Q: The target is Armadillo repeat-containing protein 1, possibly just one domain of it, and the binder is a nanobody.

Target: MNSSTSTMSEEPDALSVVNQLRDLAADPLNRRAIVQDQGCLPGLILFMDHPNPPVVHSALLALRYLAECRANREKMKGELGMMLSLQNVIQNLGEIYVKRLC

Starting nanobody: QVQLQESGGGLVQAGGSLRLSCAASGTIFDIHVVGWYRQAPGKERELVAGIRSDGRTEYADSVKSRFTISRDNAKNTVYLQMNSLKPEDTAVYYCAARERGSLGPLYWGQGTQVTVSS

Computed backbone of the complex, before any changes:
Amino acid sequence: MNSSTSTMSEEPDALSVVNQLRDLAADPLNRRAIVQDQGCLPGLILFMDHPNPPVVHSALLALRYLAECRANREKMKGELGMMLSLQNVIQNLGEIYVKRLC
Amino acid sequence: QVQLQESGGGLVQAGGSLRLSCAASGTIFDIHVVGWYRQAPGKERELVAGIRSDGRTEYADSVKSRFTISRDNAKNTVYLQMNSLKPEDTAVYYCAARERGSLGPLYWGQGTQVTVSS
Repeated sequence: MNSSTSTMSEEPDALSVVNQLRDLAADPLNRRAIVQDQGCLPGLILFMDHPNPPVVHSALLALRYLAECRANREKMKGELGMMLSLQNVIQNLGEIYVKRLC
Repeated sequence: QVQLQESGGGLVQAGGSLRLSCAASGTIFDIHVVGWYRQAPGKERELVAGIRSDGRTEYADSVKSRFTISRDNAKNTVYLQMNSLKPEDTAVYYCAARERGSLGPLYWGQGTQVTVSS
């Protein structure tokens, strides 16, 4: 529960936030709720553009976990910016997580 | 706050073309991604096309090769050129945008109706 003074100026850093999302997404029981949350997919998309590589890596793992739930895939593909940011990451990092074998 | 205003919708015969515009205005405007969604009666809203600040574009399979998204940064305007229109393209088209660094909800326009008659 966050108060109105919690505008996150403490800079808990993106890595801490994205790692928590990754860990939550690793549990299959959480995956639908995470994708249905208004901020989680937009946040992961933003994290894919983050300058710190570990943040990008954790965002990709979180997205991979979420996509293991088939019901999530159409919503994830239809999120504005998702495929655009994935294309950018693929060109920058090579292919292991987002390879054509999916 | 960012305001999005769509224009260019209307009635057109199948095979025809329309150009939708999405003009952005507001206090501070640093839009990272802009897209067009559409919603036909009885259907869920779907992403049609998107354009990122670096120029990358994406399209739904159903409109690929027929629609082109572009932007004019000097006018803060994004366009959707819709060619070879089909009755299946009939929908309300919404412009949506994500501000750089924002985790909040997308900004949405009010929508513009596109009707394609056979």

Where do they meet?

A: On a mostly helical surface with adjoining loops. All structures and outcomes here are computed, with no binding measured. Numbering runs sequentially along each chain, without an antibody scheme.

Binder Val33, Tyr37, Leu47 and Leu106 surround target Leu80. Binder His32 and Arg52 engage target Asp49, while CDR3 reaches target Pro42, Leu46 and Glu79. Each mutant is compared with the working design, the best so far, initially this nanobody.

Q: What does V34Y/A97D/G101R do?

A: It underperforms in silico. Originally, binder Val34 and Ala97 graze target Leu80, and binder Gly101 grazes target Leu46. Bulk and charge may suit these leucines poorly, but the mutant cannot be placed reliably, so the cause stays open.

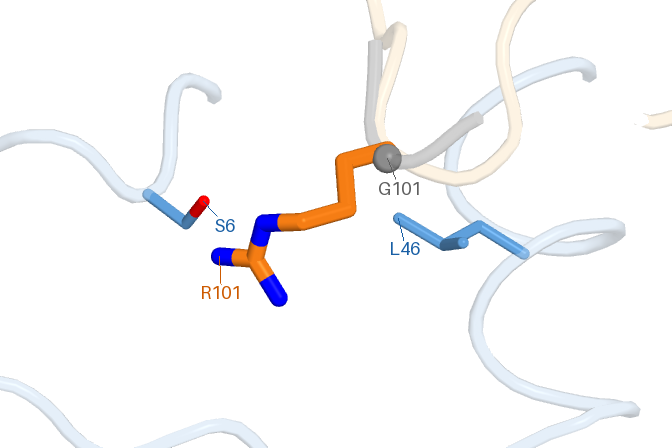
G101R with target Ser6 and Leu46; close-ups show the old side chain gray, the new one orange and target residues blue. Each close-up shows one of several predicted models, with close polar atoms joined by dashes; some don't hold up in repeat predictions, and the text doesn't count them.

Q: And I51P/L103G/L106A?

A: This is predicted to be strongly deleterious. Binder Leu103 and Leu106 normally cover target Leu46 and Leu80, so trimming them probably sacrifices hydrophobic packing. Proline could also distort CDR2. With the new arrangement uncertain, these effects cannot be separated.

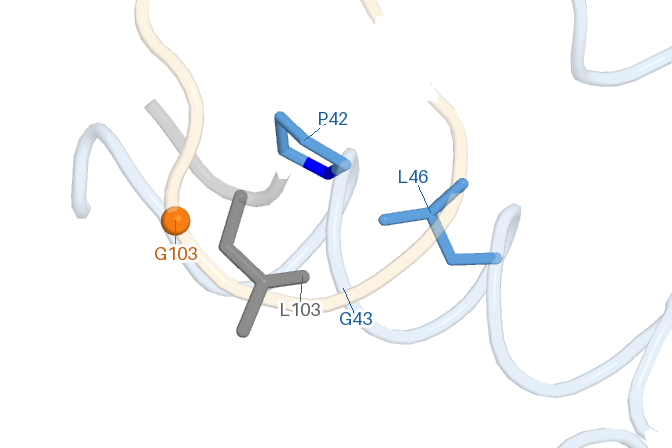
L103G, overlaid on the earlier pose, with target Pro42, Gly43 and Leu46.

Q: How does R52Y/T57V/R98K fare?

A: It is computed to be highly unfavorable, with no dependable binding geometry. In the working design, binder Arg52 and Arg98 form salt bridges with target Asp49 and Glu79, respectively. Lysine keeps the charge but tyrosine does not, making position 52 a plausible contributor.

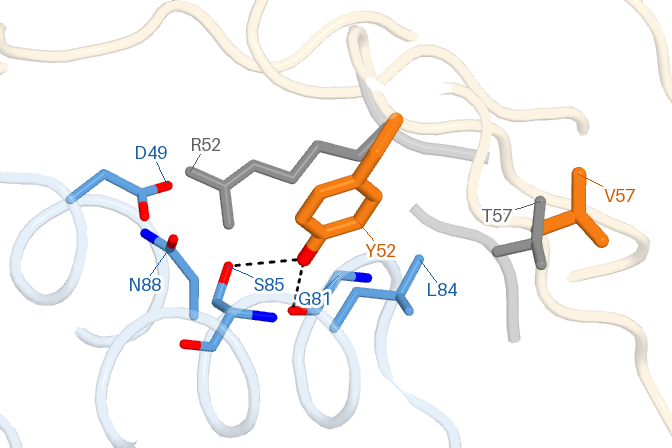
R52Y and T57V with target Asp49, Leu84 and Asn88.

Q: What about G35I alone?

A: It is predicted to destabilize the complex greatly. Binder Gly35 just reaches target Leu80. The mutant's placement is unresolved, but a branched side chain may fill the space that this leucine needs.

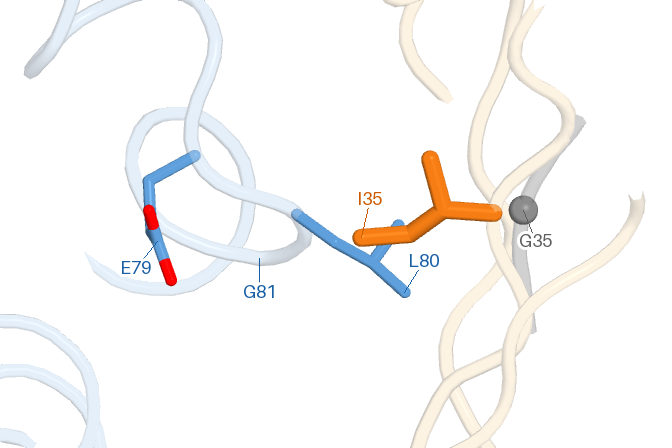
G35I, overlaid on the earlier pose, with target Glu79, Leu80 and Gly81.

Q: What happens with R52I/T57S/L106Y?

A: The mutant underperforms in silico, and its contacts are uncertain. Isoleucine cannot reproduce binder Arg52's salt bridge to target Asp49, and tyrosine may fit against target Leu80 less well than binder Leu106 does. Either could matter.

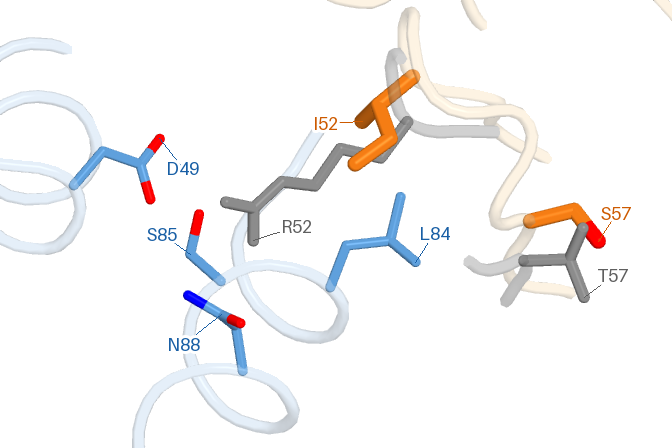
R52I and T57S with target Asp49, Leu84 and Asn88.

Q: And G50K?

A: The computed effect is very unfavorable. Binder Gly50 lightly touches target Leu80 and Leu84. No trustworthy arrangement emerges for lysine, which would plausibly crowd these leucines and bring charge into a nonpolar spot.

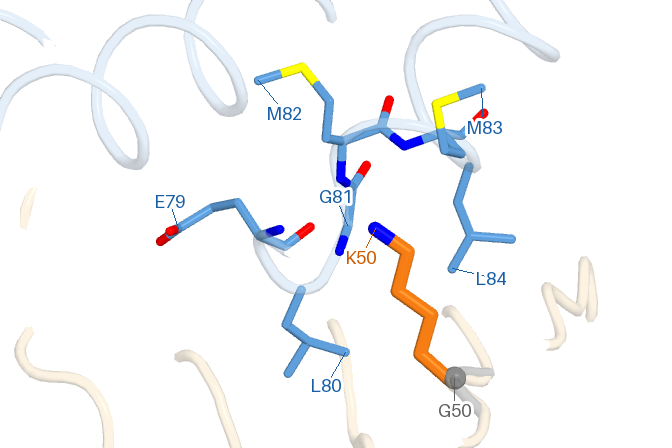
G50K, overlaid on the earlier pose, with target Leu80, Met83 and Leu84.

Q: What comes of R52L/R56S/P105S?

A: It underperforms badly in silico. Binder Arg52 pairs with target Asp49, and binder Arg56 hydrogen-bonds to target Asn88 and Gln91. Leucine lacks the charge and serine the reach, which may explain why the mutant finds no convincing orientation.

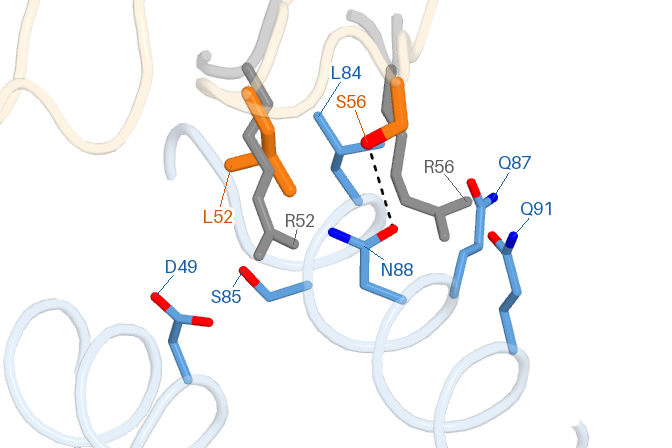
R52L and R56S with target Asp49, Asn88 and Gln91.

Q: How does G101V compare?

A: It is predicted to be neutral and is not kept. Binder Gly101 skims target Leu46, whereas valine has no consistent partner. Nearby contacts shift, perhaps cancelling out. Binder Arg98 loses its bridge to target Glu79 but gains target Ile45, binder Leu103 moves from target Leu46 to Phe47, and binder Pro105 meets target Gln38.

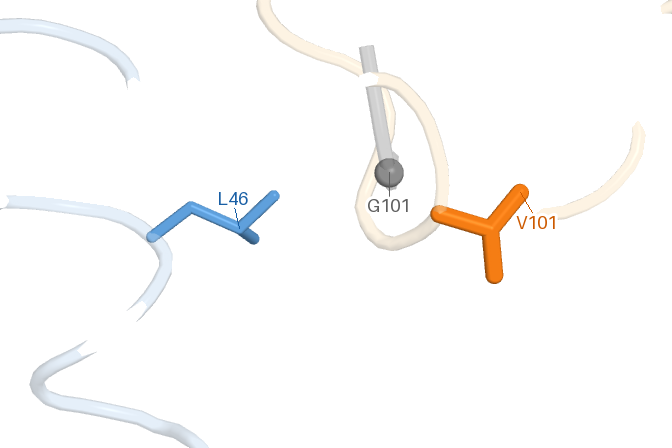
G101V with target Leu46.

Q: What about L106F?

A: This substitution is predicted to be deleterious. Binder Leu106 rests against target Leu80, and with phenylalanine the docking becomes uncertain. Both side chains are hydrophobic, so size or shape seems to matter here.

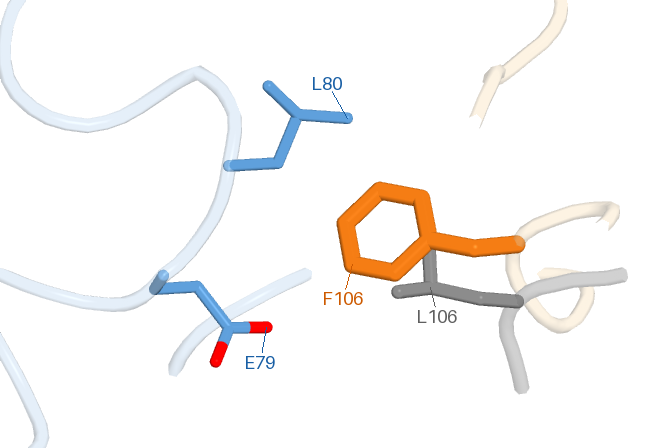
L106F with target Glu79 and Leu80.

Q: And G35L?

A: It is computed to be very unfavorable, leaving no well-defined complex. Leucine and isoleucine branch differently yet fare alike, suggesting that binder Gly35 is useful for the room it leaves target Leu80.

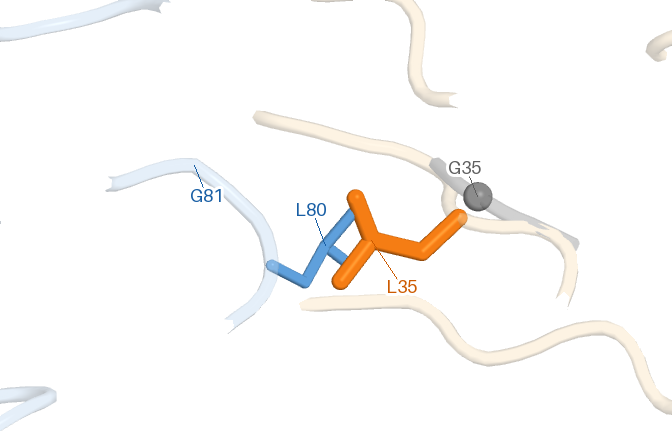
G35L, overlaid on the earlier pose, with target Leu80 and Gly81.

Q: What does R98I do?

A: It outperforms the starting nanobody by a wide margin in silico and becomes the working design. Binder Arg98 touches target Pro42 and bridges to Glu79. Isoleucine gives up the bridge and nestles against target Pro42, Ile45 and Leu46, a nonpolar patch that apparently prefers a compact hydrophobic partner.

Elsewhere, binder His32 gains packing against target Leu46 and Asp49, and binder Val33 against target Gly81. Binder Leu103 and Leu106 lose their contacts with target Leu46 and Leu80.

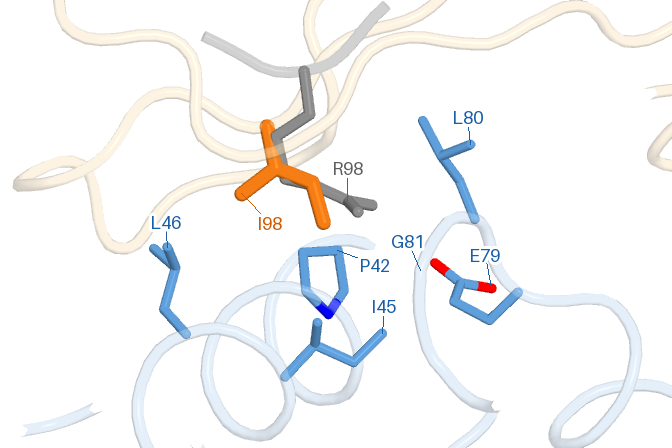
R98I with target Pro42, Ile45, Leu46 and Glu79.

Q: How does G104T fare on that background?

A: It makes essentially no computed difference and is left out. Binder Gly104 brushes target Gly39 and Pro42, while threonine makes no lasting contact. Binder Leu103 and Pro105 also let go of target Phe47 and Gln38, so the contacts do not readily explain the tie.

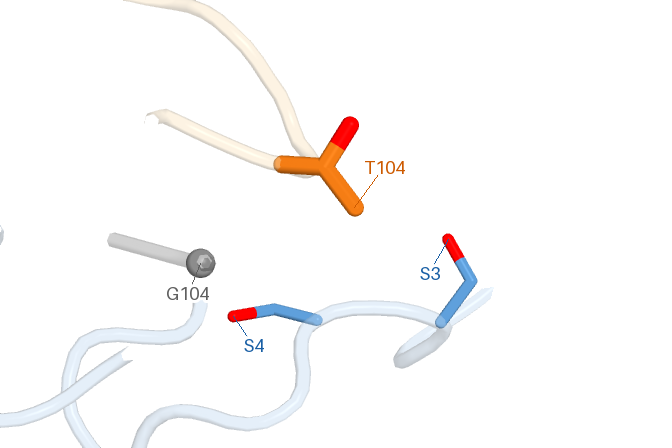
G104T with target Ser3 and Ser4.

Q: And H32F/T57A/I98L?

A: Together they are predicted to stabilize the complex, and all three enter the working design. Binder Phe32 loses histidine's hydrogen bond to target Asp49 but still lies against Leu46 and Asp49. Binder Leu98 covers the same patch as isoleucine, and binder Ala57, like threonine, hardly reaches target Leu84.

Binder Arg100 gains a salt bridge to target Asp49, and binder Leu106 returns to target Leu80. These additions may explain the gain, though no single substitution can take the credit.

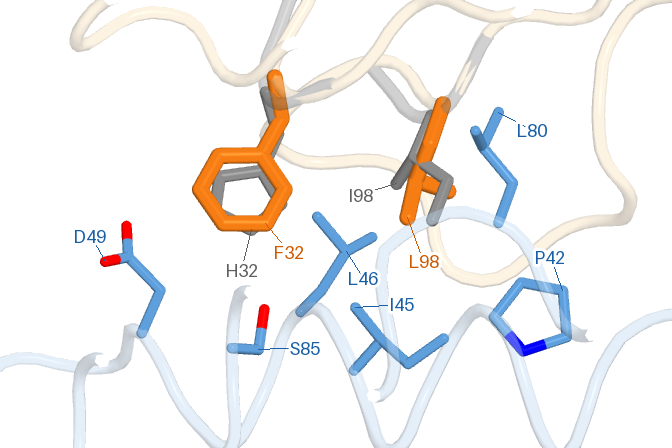
I98L and H32F with target Pro42, Ile45, Leu46 and Asp49.

Q: What is the effect of L103F?

A: The prediction is neutral, so leucine stays. Binder Leu103 leans on target Phe47, and phenylalanine also reaches target Val17 and Gly43. Broader contact evidently need not improve a design.

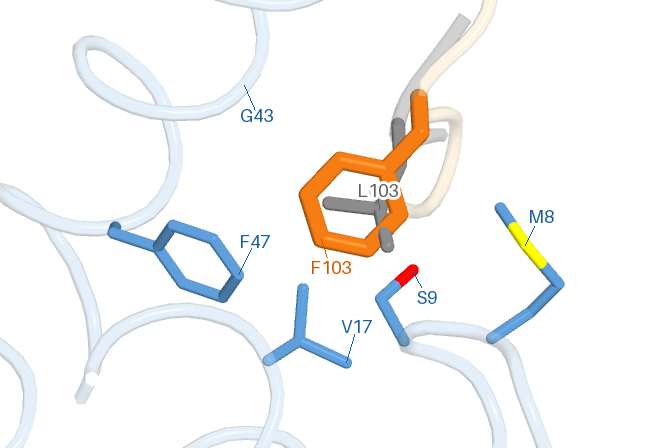
L103F with target Val17, Gly43 and Phe47.

Q: What about V33L/E58I/P105A?

A: A large destabilization is predicted. Binder Leu33 keeps valine's contacts with target Leu80 and Gly81. Binder Ile58 lies against target Met83 and Leu84 but cannot make glutamate's hydrogen bond to the Gly81 backbone. Binder Ala105 loses proline's contact with target Gln38, and binder Leu106 leaves target Leu80. The missing hydrogen bond is one suspect among several.

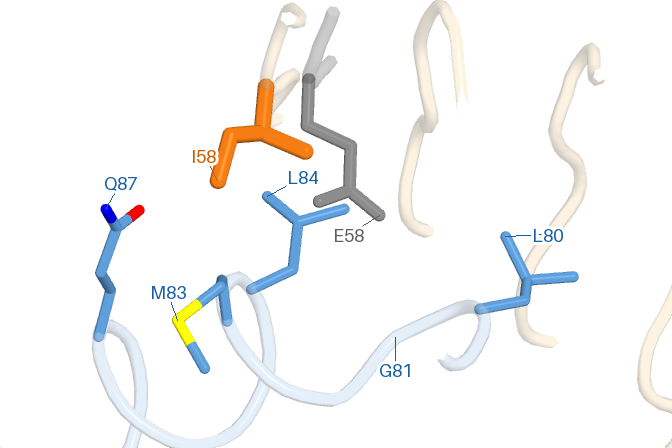
E58I with target Gly81, Met83 and Leu84.

Q: How does L98I/P105S/L106E do?

A: It underperforms in silico. Binder Ile98 retains only target Pro42, and binder Ser105 loses target Gln38. Binder Glu106 trades leucine's packing on target Pro42 and Leu80 for a negative charge near target Glu79. Isoleucine covers the whole patch in the R98I mutant, so repulsion and lost packing from the other substitutions seem likelier causes.

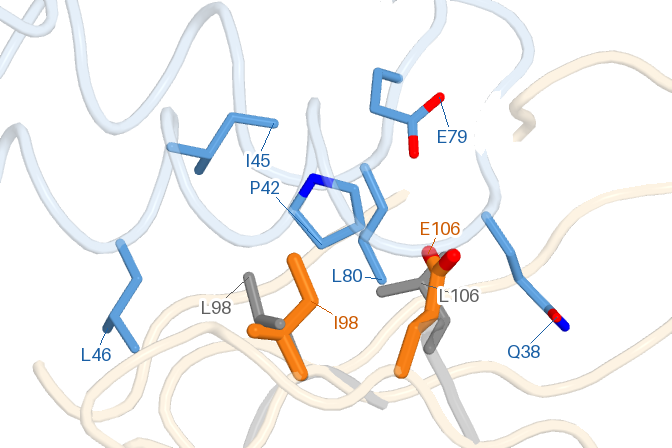
L98I and L106E with target Pro42, Glu79 and Leu80.

Q: And G50N/E58K/G104S?

A: This mutant is computed to be strongly unfavorable and cannot be positioned with confidence. Asparagine may crowd target Leu80 and Leu84 where binder Gly50 leaves room, and lysine cannot accept the hydrogen bond that binder Glu58 takes from target Gly81.

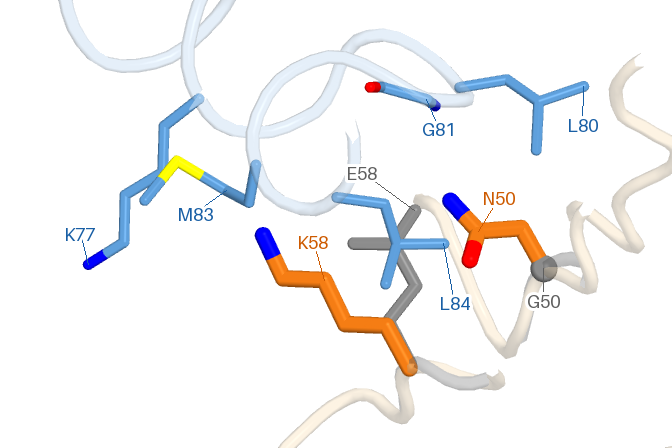
E58K and G50N, overlaid on the earlier pose, with target Leu80, Gly81 and Leu84.

Q: What happens with V33N/S102Y/G104L?

A: It is predicted to be severely deleterious. Binder Val33 sits against target Leu80 and Gly81, where polar asparagine may fit poorly. The other substitutions add bulk at marginal contacts. Without a reliable structure, the cause remains unclear.

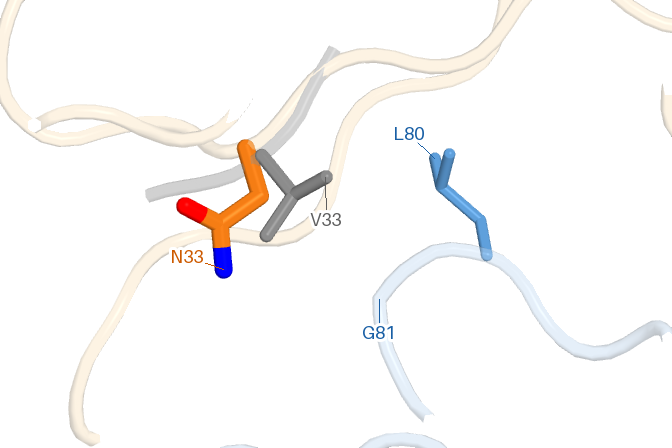
V33N, overlaid on the earlier pose, with target Leu80 and Gly81.

Q: Which design is best overall?

A: The one carrying H32F/T57A/R98L relative to the start. It far outperforms the starting nanobody in silico, with moderate confidence in its predicted interface.

Final nanobody: QVQLQESGGGLVQAGGSLRLSCAASGTIFDIFVVGWYRQAPGKERELVAGIRSDGRAEYADSVKSRFTISRDNAKNTVYLQMNSLKPEDTAVYYCAALERGSLGPLYWGQGTQVTVSS

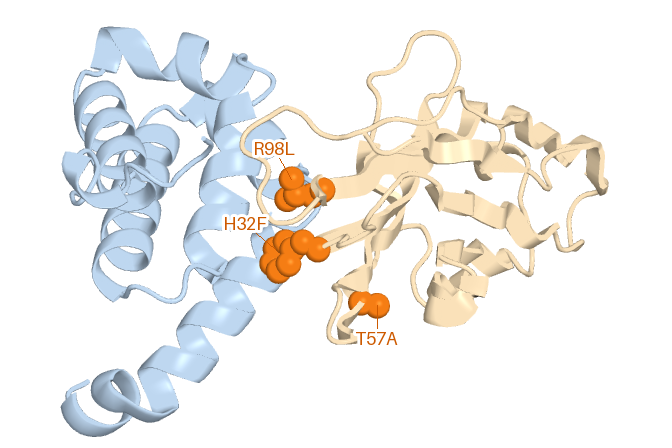
The whole final complex, with the target pale blue, the binder pale orange and side chains that differ from the start as orange spheres.

Q: What does this target want from a binder?

A: The predictions favor an aliphatic side chain, leucine or isoleucine, at binder position 98, against target Pro42, Ile45 and Leu46, with binder Phe32 alongside. Around target Leu80, they favor binder Val33, Tyr37, Leu47 and Leu106, with glycines at 35 and 50 apparently leaving room.

The favored design also has polar anchors. Binder Arg52 and Arg100 pair with target Asp49, binder Arg56 hydrogen-bonds to target Asn88, and binder Tyr37 and Glu58 hold the target backbone around Leu80.

The predictions argue against bulk at binder position 35, lysine at 50 and phenylalanine at 106. Less directly, since the substitutions come in groups, they discourage removing binder Arg52 or Glu58, or placing a negative charge beside target Glu79.